The target was the molybdopterin synthase sulfur carrier subunit from a Rhodospirillaceae bacterium, possibly one domain of a longer protein. Every verdict on binding below was inferred from predicted structures, and nothing was measured.

Target sequence: MIKPKVRVVLANSLSRQYTGGKTDFEIEATRVRDILKALQGMFPGIREHLEEETAVSIDGMIYDDAYLQEVTASAEVFFIPKLDAG

The binder was a nanobody of 124 residues, numbered sequentially along the chain rather than by an antibody scheme.

Starting binder sequence: QVQLVESGGGLVQAGGSLTLSCVASGRTSSIILMGWFRQAPGKEREFVAAISLISGRANYADSVKGRFTISRDDAKNTVYLQMNSLKPEETAVYYCAAISLDGDRVSRGFYHYWGQGTQVTVSS

Predicted starting complex, target first:
């Protein structure tokens, strides 16, 4: 059984810092935590930054506690720096 | 810097239709998502619909699904919200909003850029 693929987009500041400029990813996931795990595997250090410093948009809705939010096939998930980081 | 300007609001009878427009201007090339929110008197702002400027995929709040349609005209940097079968409880100020890859940090629950809002009043 194959997990659905979701589209993940990182803000330009995140992509410059962690991914060498790549902003768009296709990731197999059923929850946001799966996305975080996959990105951490590709780019060490990114998961803690995403968890602490970004807001998450899933299909246009912004979530404060996105970690366990479910994602569906072809969902679009955006990670964007948030104002209150700390 | 991105500016969003809404139009098309007004007074309509229950069961009627309206089309809202939102024109984006300024540094629009990095906009990846545009959407509509609404705020009724005494209530919190709520999500209505959004459209991806990357894929064209649209998403809707459950309360408007099947009655509202969001669409875009890429040549005009404009997003439309077609609202059909309007109900009195949908009286609200409707806001256009956008997310940019180059936008500054967001507050929780908010997009980067917001219009000033357009009033929709649905009379019974």
């Amino acid at each position: 059984m194959i997990k659905p693929k979701v589209r993940v987009v990182l803000a330009n500041s995140l992509s410059r810092q962690y991914t060498g400029g790549k902003t768009d990813f296709e990731i197999e996931a059923t929850r946001v935590r799966d996305i975080l795990k996959a990105l951490q595997g590709m780019f060490p250090g990114i998961r803690e930054h995403l968890e602490e410093e970004t807001a998450v948009s899933i299909d246009g809705m912004i979530y404060d506690d996105a970690y366990l939010q479910e994602v569906t096939a072809s969902a679009e998930v955006f990670f964007i720096p948030k104002l209150d980081a700390g | 810097q991105v500016q969003l300007v809404e139009s098309g609001g007004g007074l309509v009878q229950a069961g009627g239709s309206l089309t809202l427009s939102c024109v984006a201007s300024g540094r629009t090339s990095s906009i990846i998502l545009m959407g509509w929110f609404r705020q009724a008197p005494g209530k919190e702002r709520e999500f209505v619909a959004a459209i991806s400027l990357i894929s064209g995929r649209a998403n809707y709040a459950d309360s408007v699904k099947g009655r509202f349609t969001i669409s875009r005209d890429d040549a005009k940097n404009t997003v439309y919200l077609q609202m059909n079968s309007l109900k009195p409880e949908e009286t609200a100020v409707y806001y256009c909003a956008a997310i940019s890859l180059d936008g500054d940090r967001v507050s929780r629950g908010f997009y980067h850029y917001w219009g000033q809002g357009t009033q929709v009043t649905v009379s019974s």

In the predicted complex, all three CDRs of the starting design touched the target. From CDR1, Ile32 and Leu33 lay against the target's Phe78, and Leu33 also met Gly60. The framework residue Phe47 packed on Met61. In CDR2, Ser52 and Ser55 each hydrogen-bonded to the target's Glu76, Ile54 packed on Arg7, Arg57 on Ser74, and Asn59 on Asp59. CDR3 covered the most ground. Ile99 and Val106 sat on Ile80, Leu101 on Val9, and Arg105 along Pro81, Lys82 and Leu83. The backbones of Leu101 and Val106 hydrogen-bonded to the target's backbone, at Asn12 and at Pro81 and Leu83 respectively. Asp102 hydrogen-bonded to Asn12, Arg108 packed on Asp64 with Lys82 nearby, and Tyr111 packed on Ile62 while its side chain hydrogen-bonded to the backbone of Gly60. This design was the first current lead.

Trial 1 was S55R, in CDR2. Once the change was made, the interaction with the target was predicted to be undermined. Ser55 had hydrogen-bonded to the target's Glu76. With Arg55 the model could not place the binder dependably, so there were no new contacts to read. The opposite charges of arginine and glutamate might have looked promising, but the likelier problem was fitting a much larger side chain where a serine had been. The starting design stayed the current lead.

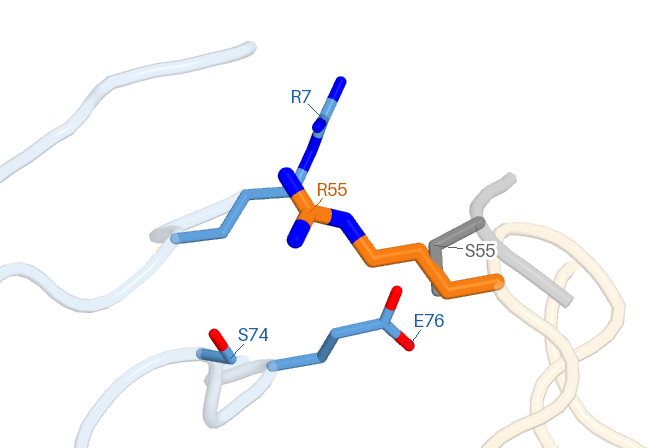
Close-up of S55R, with the target's Arg7, Ser74 and Glu76 in blue, the old side chain in gray and the new one in orange. In every panel, a dashed line is a polar contact in that particular model; the text counts only contacts that most of the models share.

Trial 2 was S52N + V106A, one change in CDR2 and one in CDR3. S52N + V106A in the binder: likely a poorer binder than the current lead. Ser52 had hydrogen-bonded to the target's Glu76, while Val106 had packed on Ile80 and held Pro81 and Leu83 through its backbone. Neither new residue could be placed reliably. Alanine offers less greasy surface than valine, which may have cost something at Ile80, but the pair was tested together and the loss could not be divided between them. The lead was unchanged.

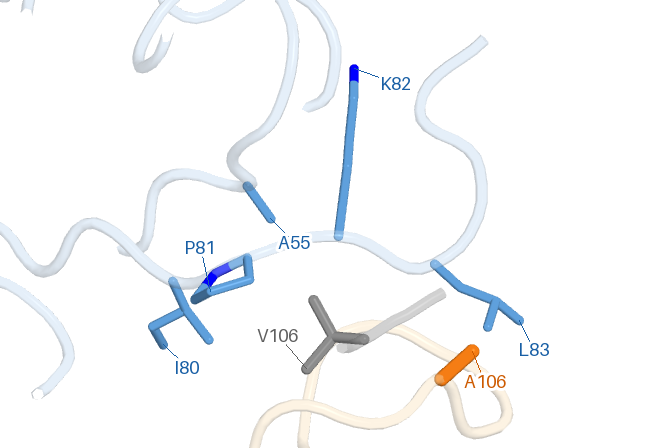
Close-up of V106A, the variant laid onto the earlier design's pose, with the target's Ala55, Ile80, Pro81, Lys82 and Leu83.

Trial 3 was R57Q, in CDR2. What happened to predicted binding with this change was that it stayed put. Arg57 had packed on the target's Ser74, and Gln57 made only light contact with Asp59, Ser74 and Glu76. The arginine's packing was probably worth little here. The change was not carried forward.

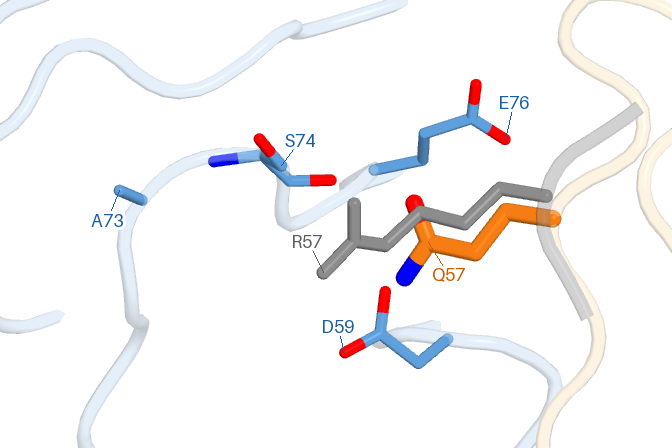
Close-up of R57Q, with the target's Asp59, Ala73, Ser74 and Glu76.

Trial 4 was I54L + S107R, in CDR2 and CDR3. Record for I54L + S107R. Predicted outcome: gain of affinity. Ile54 had packed on the target's Arg7, and Leu54 kept that contact and added Phe78. Position 107 merely grazed Leu83, both as serine and as arginine. The extra hydrophobic contact with Phe78 may have helped, but the two changes were never separated, so neither could be credited alone. Both were carried forward into a new current lead.

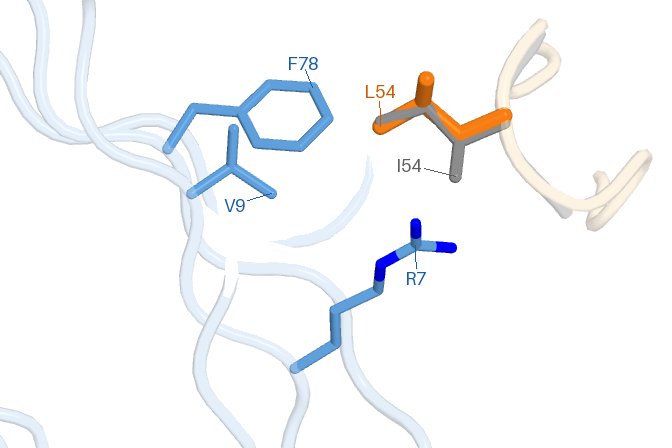
Close-up of I54L, with the target's Arg7, Val9 and Phe78.

Trial 5 was R57Q again, now on the new lead. Binder with R57Q: predicted to be a comparable hit to the current lead. This time Arg57 had more to lose: a salt bridge with the target's Asp59, plus packing on Ser74 and a side-chain hydrogen bond to that residue's backbone. Gln57 kept only a hydrogen bond to Asp59. A polar link to Asp59 may have been enough, even without the charge. The lead kept Arg57.

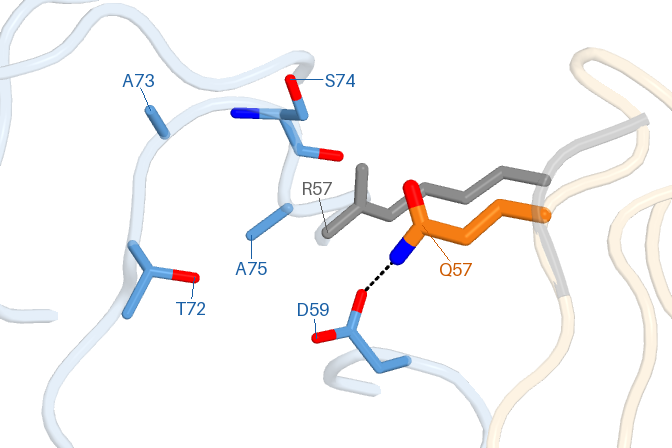
Close-up of R57Q on the later lead, with the target's Asp59, Thr72, Ala73, Ser74 and Ala75.

Trial 6 was S52N, by itself. Once it was introduced, the binder was expected to become a much weaker binder. Ser52 had hydrogen-bonded to the target's Glu76, and with Asn52 the binder again had no dependable placement. Asparagine can also hydrogen-bond, so its larger size was the more likely trouble. The trial showed that S52N was damaging without V106A beside it, though it left V106A's own effect open. The lead stayed as it was.

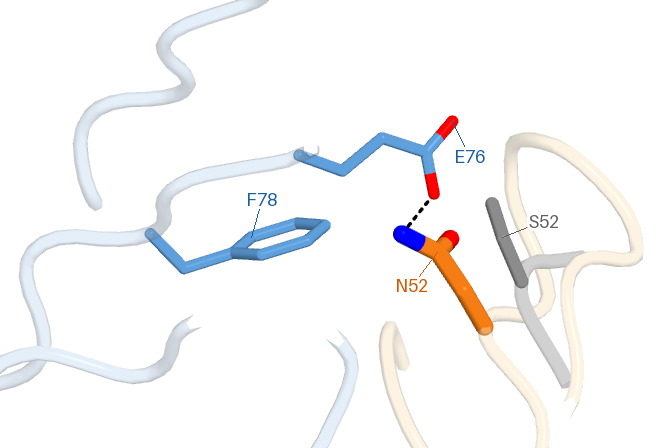
Close-up of S52N, with the target's Glu76 and Phe78.

Trial 7 was D104N + G109E, both in CDR3. Once these were made, the interaction with the target was predicted to be undermined. Asp104 had only brushed the target's Pro81 and Gly109 only Ile62, and the new residues held no lasting contact. The visible losses were at their neighbors: Arg105 gave up its packing on Lys82, and Val106 lost Ile80 and its backbone hydrogen bond with Pro81. Asn59 gained a hydrogen bond to the backbone of Asp59, and Phe110 gained packing on Ile62. The altered loop contacts may explain the loss, but not which change caused it. Neither was kept.

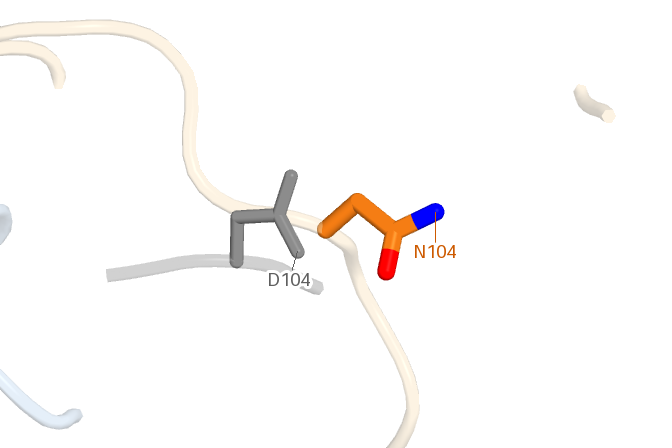
Close-up of D104N, where no target residue is close enough to be drawn.

Trial 8 was V106I, in CDR3. V106I in the binder: likely a better binder than the current lead. Val106 had packed on the target's Ile80 and Lys82, with backbone hydrogen bonds to Pro81 and Leu83. Ile106 kept all of that and also reached Ala55, while Asn59 gained a hydrogen bond to the backbone of Asp59. One more carbon on a greasy side chain probably filled this hydrophobic patch better. V106I was carried forward, and the design became the current lead.

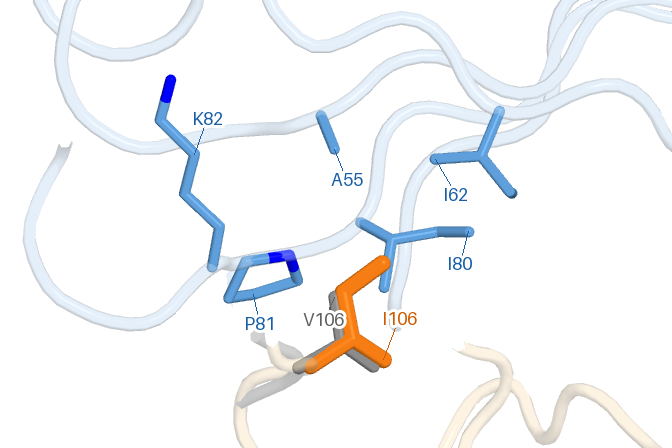
Close-up of V106I, with the target's Ala55, Ile62, Ile80, Pro81 and Lys82.

Trial 9 was I32V, in CDR1. What happened to predicted binding with this change was that it stayed put. Both Ile32 and Val32 packed on the target's Phe78. Elsewhere, Leu33 lost its packing on Phe78, while Leu101 gained packing on Val9 and Ala11. A slightly smaller hydrophobic residue seemed to serve about as well here. The lead kept Ile32.

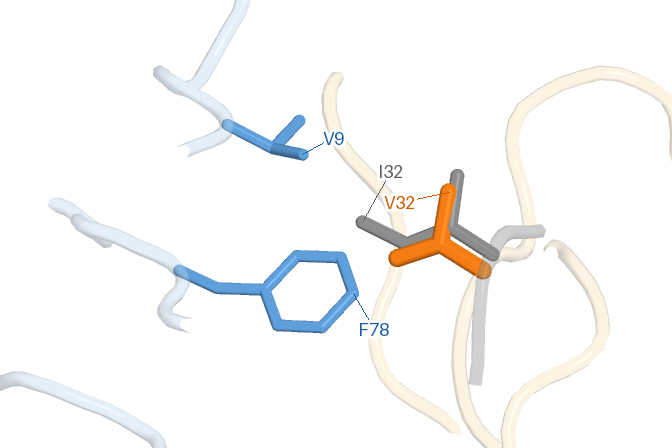
Close-up of I32V, with the target's Val9 and Phe78.

Trial 10 was R57K, in CDR2. Record for R57K. Predicted outcome: no change in affinity. Lys57 preserved the salt bridge with the target's Asp59 and the side-chain hydrogen bond to the backbone of Ser74, losing only the arginine's packing on those two residues. Keeping the positive charge probably kept the main polar contacts. The lead did not change.

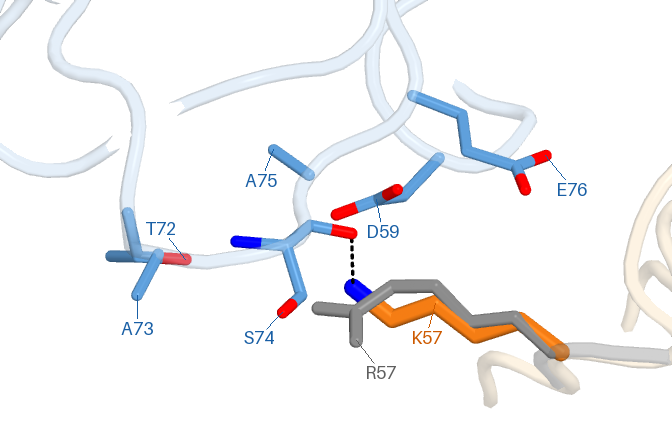
Close-up of R57K, with the target's Asp59, Thr72, Ala73, Ser74, Ala75 and Glu76.

Trial 11 was R105M, in CDR3. Binder with R105M: predicted to be a weaker hit than the current lead. Arg105 had packed on the target's Pro81, Lys82 and Leu83 and formed a salt bridge with Glu53. Met105 matched the packing, but methionine has no charge and the salt bridge was gone. That lost ionic contact was the likeliest reason for the drop. Arg105 stayed in the lead.

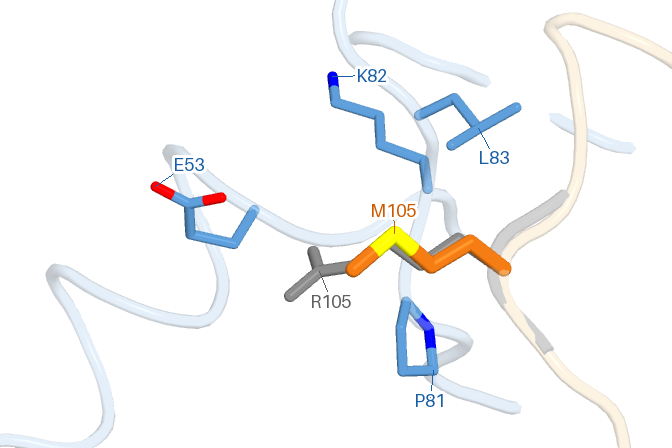
Close-up of R105M, with the target's Glu53, Pro81, Lys82 and Leu83.

Trial 12 was F110G, in CDR3. Once it was introduced, the binder was predicted to become a tighter binder. Phe110 had made no lasting contact with the target, and Gly110 only skimmed Ile62. Arg108 even lost its packing on Asp64. The contacts did not explain the gain; they showed only that the large aromatic ring had not been doing visible work at the interface. F110G was carried forward into a new current lead.

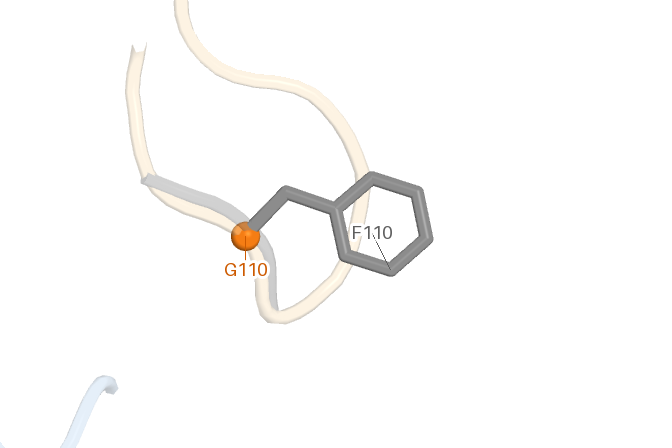
Close-up of F110G, where no target residue is close enough to be drawn.

Trial 13 was A50I, in CDR2. Once this change was made, the interaction with the target was predicted to be badly undermined. Ala50 had lightly touched the target's Asp59 and Gly60, whereas Ile50 packed on Gly60. Leu101 gained packing on Val9, but Phe47 lost Gly60, Asn59 lost its packing on Asp59, and Arg105 lost Lys82. The bulkier side chain probably crowded a tight spot and disturbed its surroundings. Ala50 was retained.

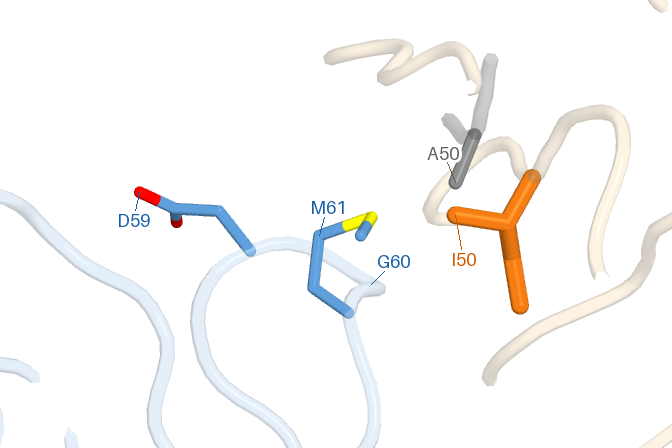
Close-up of A50I, with the target's Asp59, Gly60 and Met61.

Trial 14 was G109V + Y111W, both in CDR3. G109V + Y111W in the binder: likely a far poorer binder than the current lead. Gly109 had grazed the target's Ile62 and Asp64. Tyr111 had packed on Ile62, with its side chain hydrogen-bonded to the backbone of Gly60. Neither replacement could be placed with confidence. Tryptophan is aromatic too but larger, and may not have fitted in tyrosine's place, yet the blame could equally lie with Val109. The lead was unchanged.

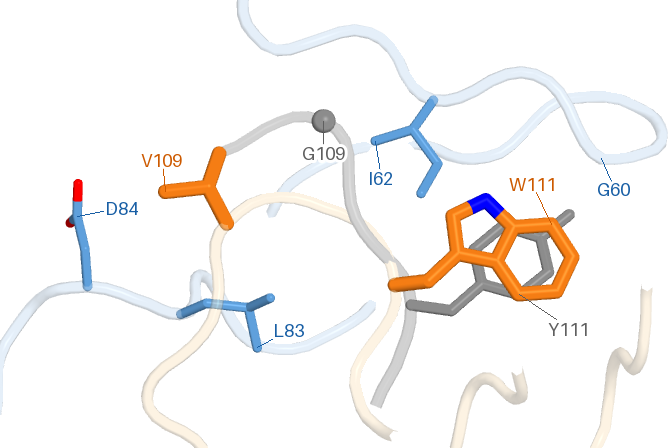
Close-up of Y111W and G109V, with the target's Gly60, Ile62, Leu83 and Asp84.

Trial 15 was S52Y, in CDR2. What happened to predicted binding with this change was that it went down sharply. Ser52 had a single hydrogen bond to the target's Glu76. Tyr52 made more contacts, packing on Asp59, Glu76 and Phe78 and hydrogen-bonding through its side chain to the backbones of Asp59, Gly60 and Glu76. In exchange, Phe47 lost Gly60, Leu54 lost Arg7, and Arg57 lost its packing on Asp59. The large ring probably displaced its neighbors, and the added contacts did not make up for it. Ser52 stayed.

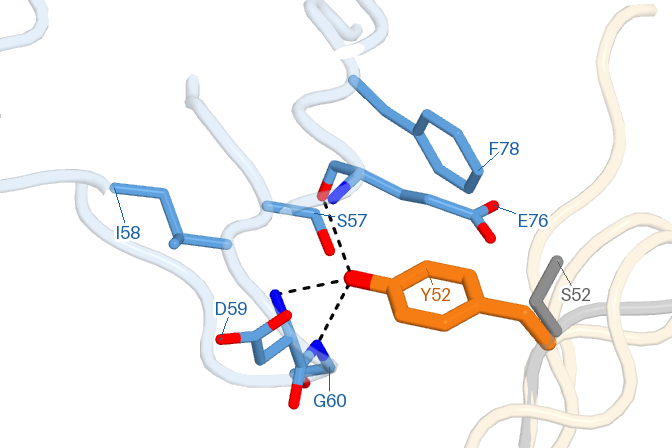
Close-up of S52Y, with the target's Ser57, Ile58, Asp59, Gly60, Glu76 and Phe78.

Trial 16 was R57Q + I99L, in CDR2 and CDR3. Record for R57Q + I99L. Predicted outcome: no change in affinity. Gln57 replaced the salt bridge to the target's Asp59 with a hydrogen bond and lost the packing on Ser74. Leu99 packed on Ile80 just as Ile99 had. Leu101 gained Val9, while Asn59 lost its hydrogen bond to the backbone of Asp59. Leucine and isoleucine are alike in size and greasiness, which fits the level result. Neither change was carried forward.

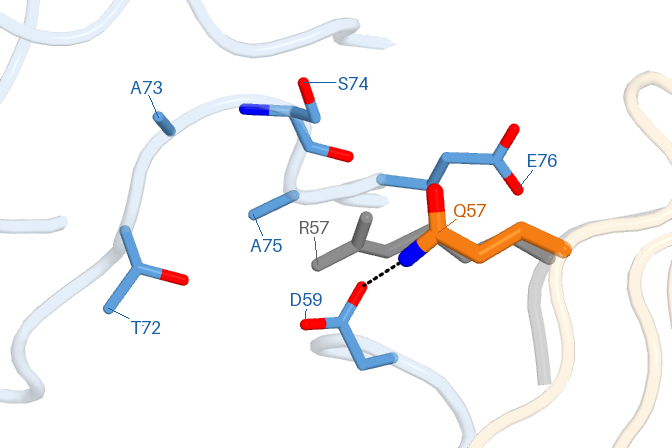
Close-up of R57Q, with the target's Asp59, Thr72, Ala73, Ser74, Ala75 and Glu76.

Trial 17 was L101F, in CDR3. Binder with L101F: predicted to be a much weaker hit than the current lead. Phe101 kept the backbone hydrogen bond with the target's Asn12 and added packing on Val9, while Arg57 lost its packing on Asp59. The listed contacts hardly accounted for so large a drop; the bulk of the phenyl ring may have strained the fit. Leu101 was kept.

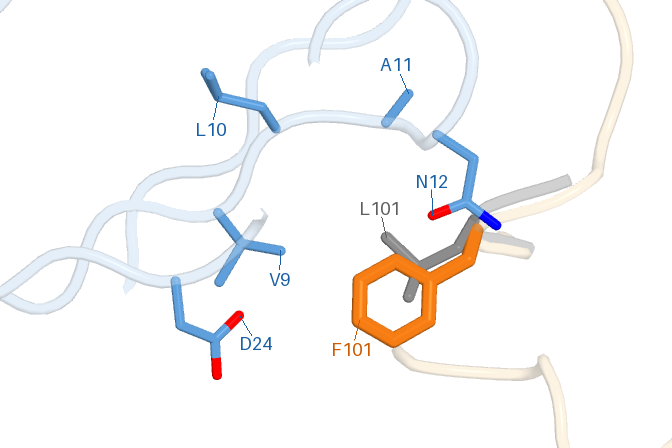
Close-up of L101F, with the target's Val9, Leu10, Ala11, Asn12 and Asp24.

Trial 18 was S55T, in CDR2. Once it was introduced, the binder was predicted to become neither a tighter nor a weaker binder. Thr55 held the same hydrogen bond to the target's Glu76 that Ser55 had made, although Leu54 lost its packing on Arg7. Threonine keeps serine's hydroxyl and adds little bulk, which probably explains the tie. The lead kept Ser55.

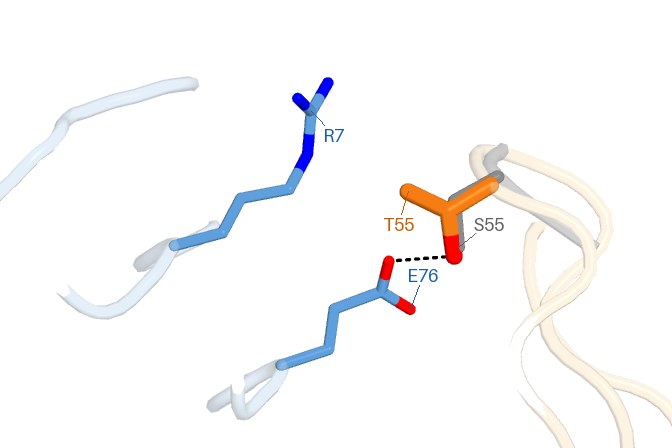
Close-up of S55T, with the target's Arg7 and Glu76.

The overall best was therefore the lead from trial 12, carrying I54L + S107R + V106I + F110G. It was predicted to bind far better than the starting design, with a confidently modelled interface.

Final binder sequence: QVQLVESGGGLVQAGGSLTLSCVASGRTSSIILMGWFRQAPGKEREFVAAISLLSGRANYADSVKGRFTISRDDAKNTVYLQMNSLKPEETAVYYCAAISLDGDRIRRGGYHYWGQGTQVTVSS

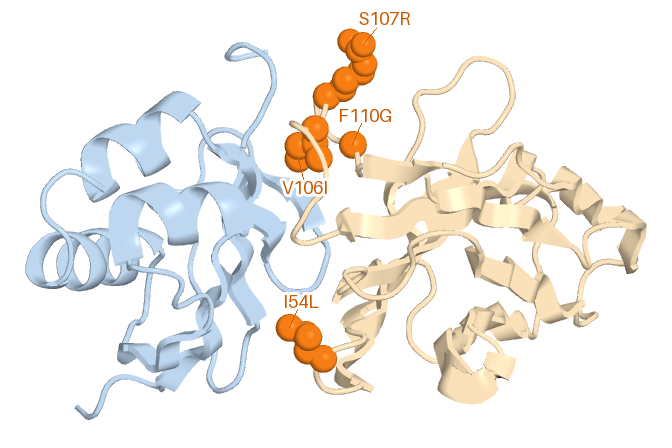
The whole final complex, with the target in pale blue, the binder in pale orange, and the side chains that differ from the start as orange spheres.

Taken together, the predictions favored a binder that lays hydrophobic side chains along the target's Phe78 and Ile80 and places polar or charged ones at its acidic residues. Position 106 favored isoleucine over valine; alanine was tried only alongside the harmful S52N. Positions 32 and 99 called for a medium-sized aliphatic residue, with little to choose between close relatives, although I99L was tested only with R57Q. Leucine at 54 came with a gain shared with S107R.

Near Glu76, position 52 favored a small serine, since both asparagine and tyrosine were predicted to be costly. Position 55 accepted serine or threonine but not arginine. Position 57 was forgiving: arginine, lysine and glutamine came out level, so a polar side chain able to reach Asp59 appeared sufficient. Position 105 favored arginine, which could pair with Glu53 as well as pack.

Bulk was the main thing to avoid at positions 50 and 101, where alanine and leucine were preferred to larger residues. Position 110 favored glycine over phenylalanine, for reasons the contacts did not reveal. Gly109 and Tyr111 are best left alone for now: changes there accompanied predicted losses, but only in pairs, so their separate effects remain unknown. The broader lesson was that added contacts did not guarantee a better prediction, as S52Y and L101F both showed.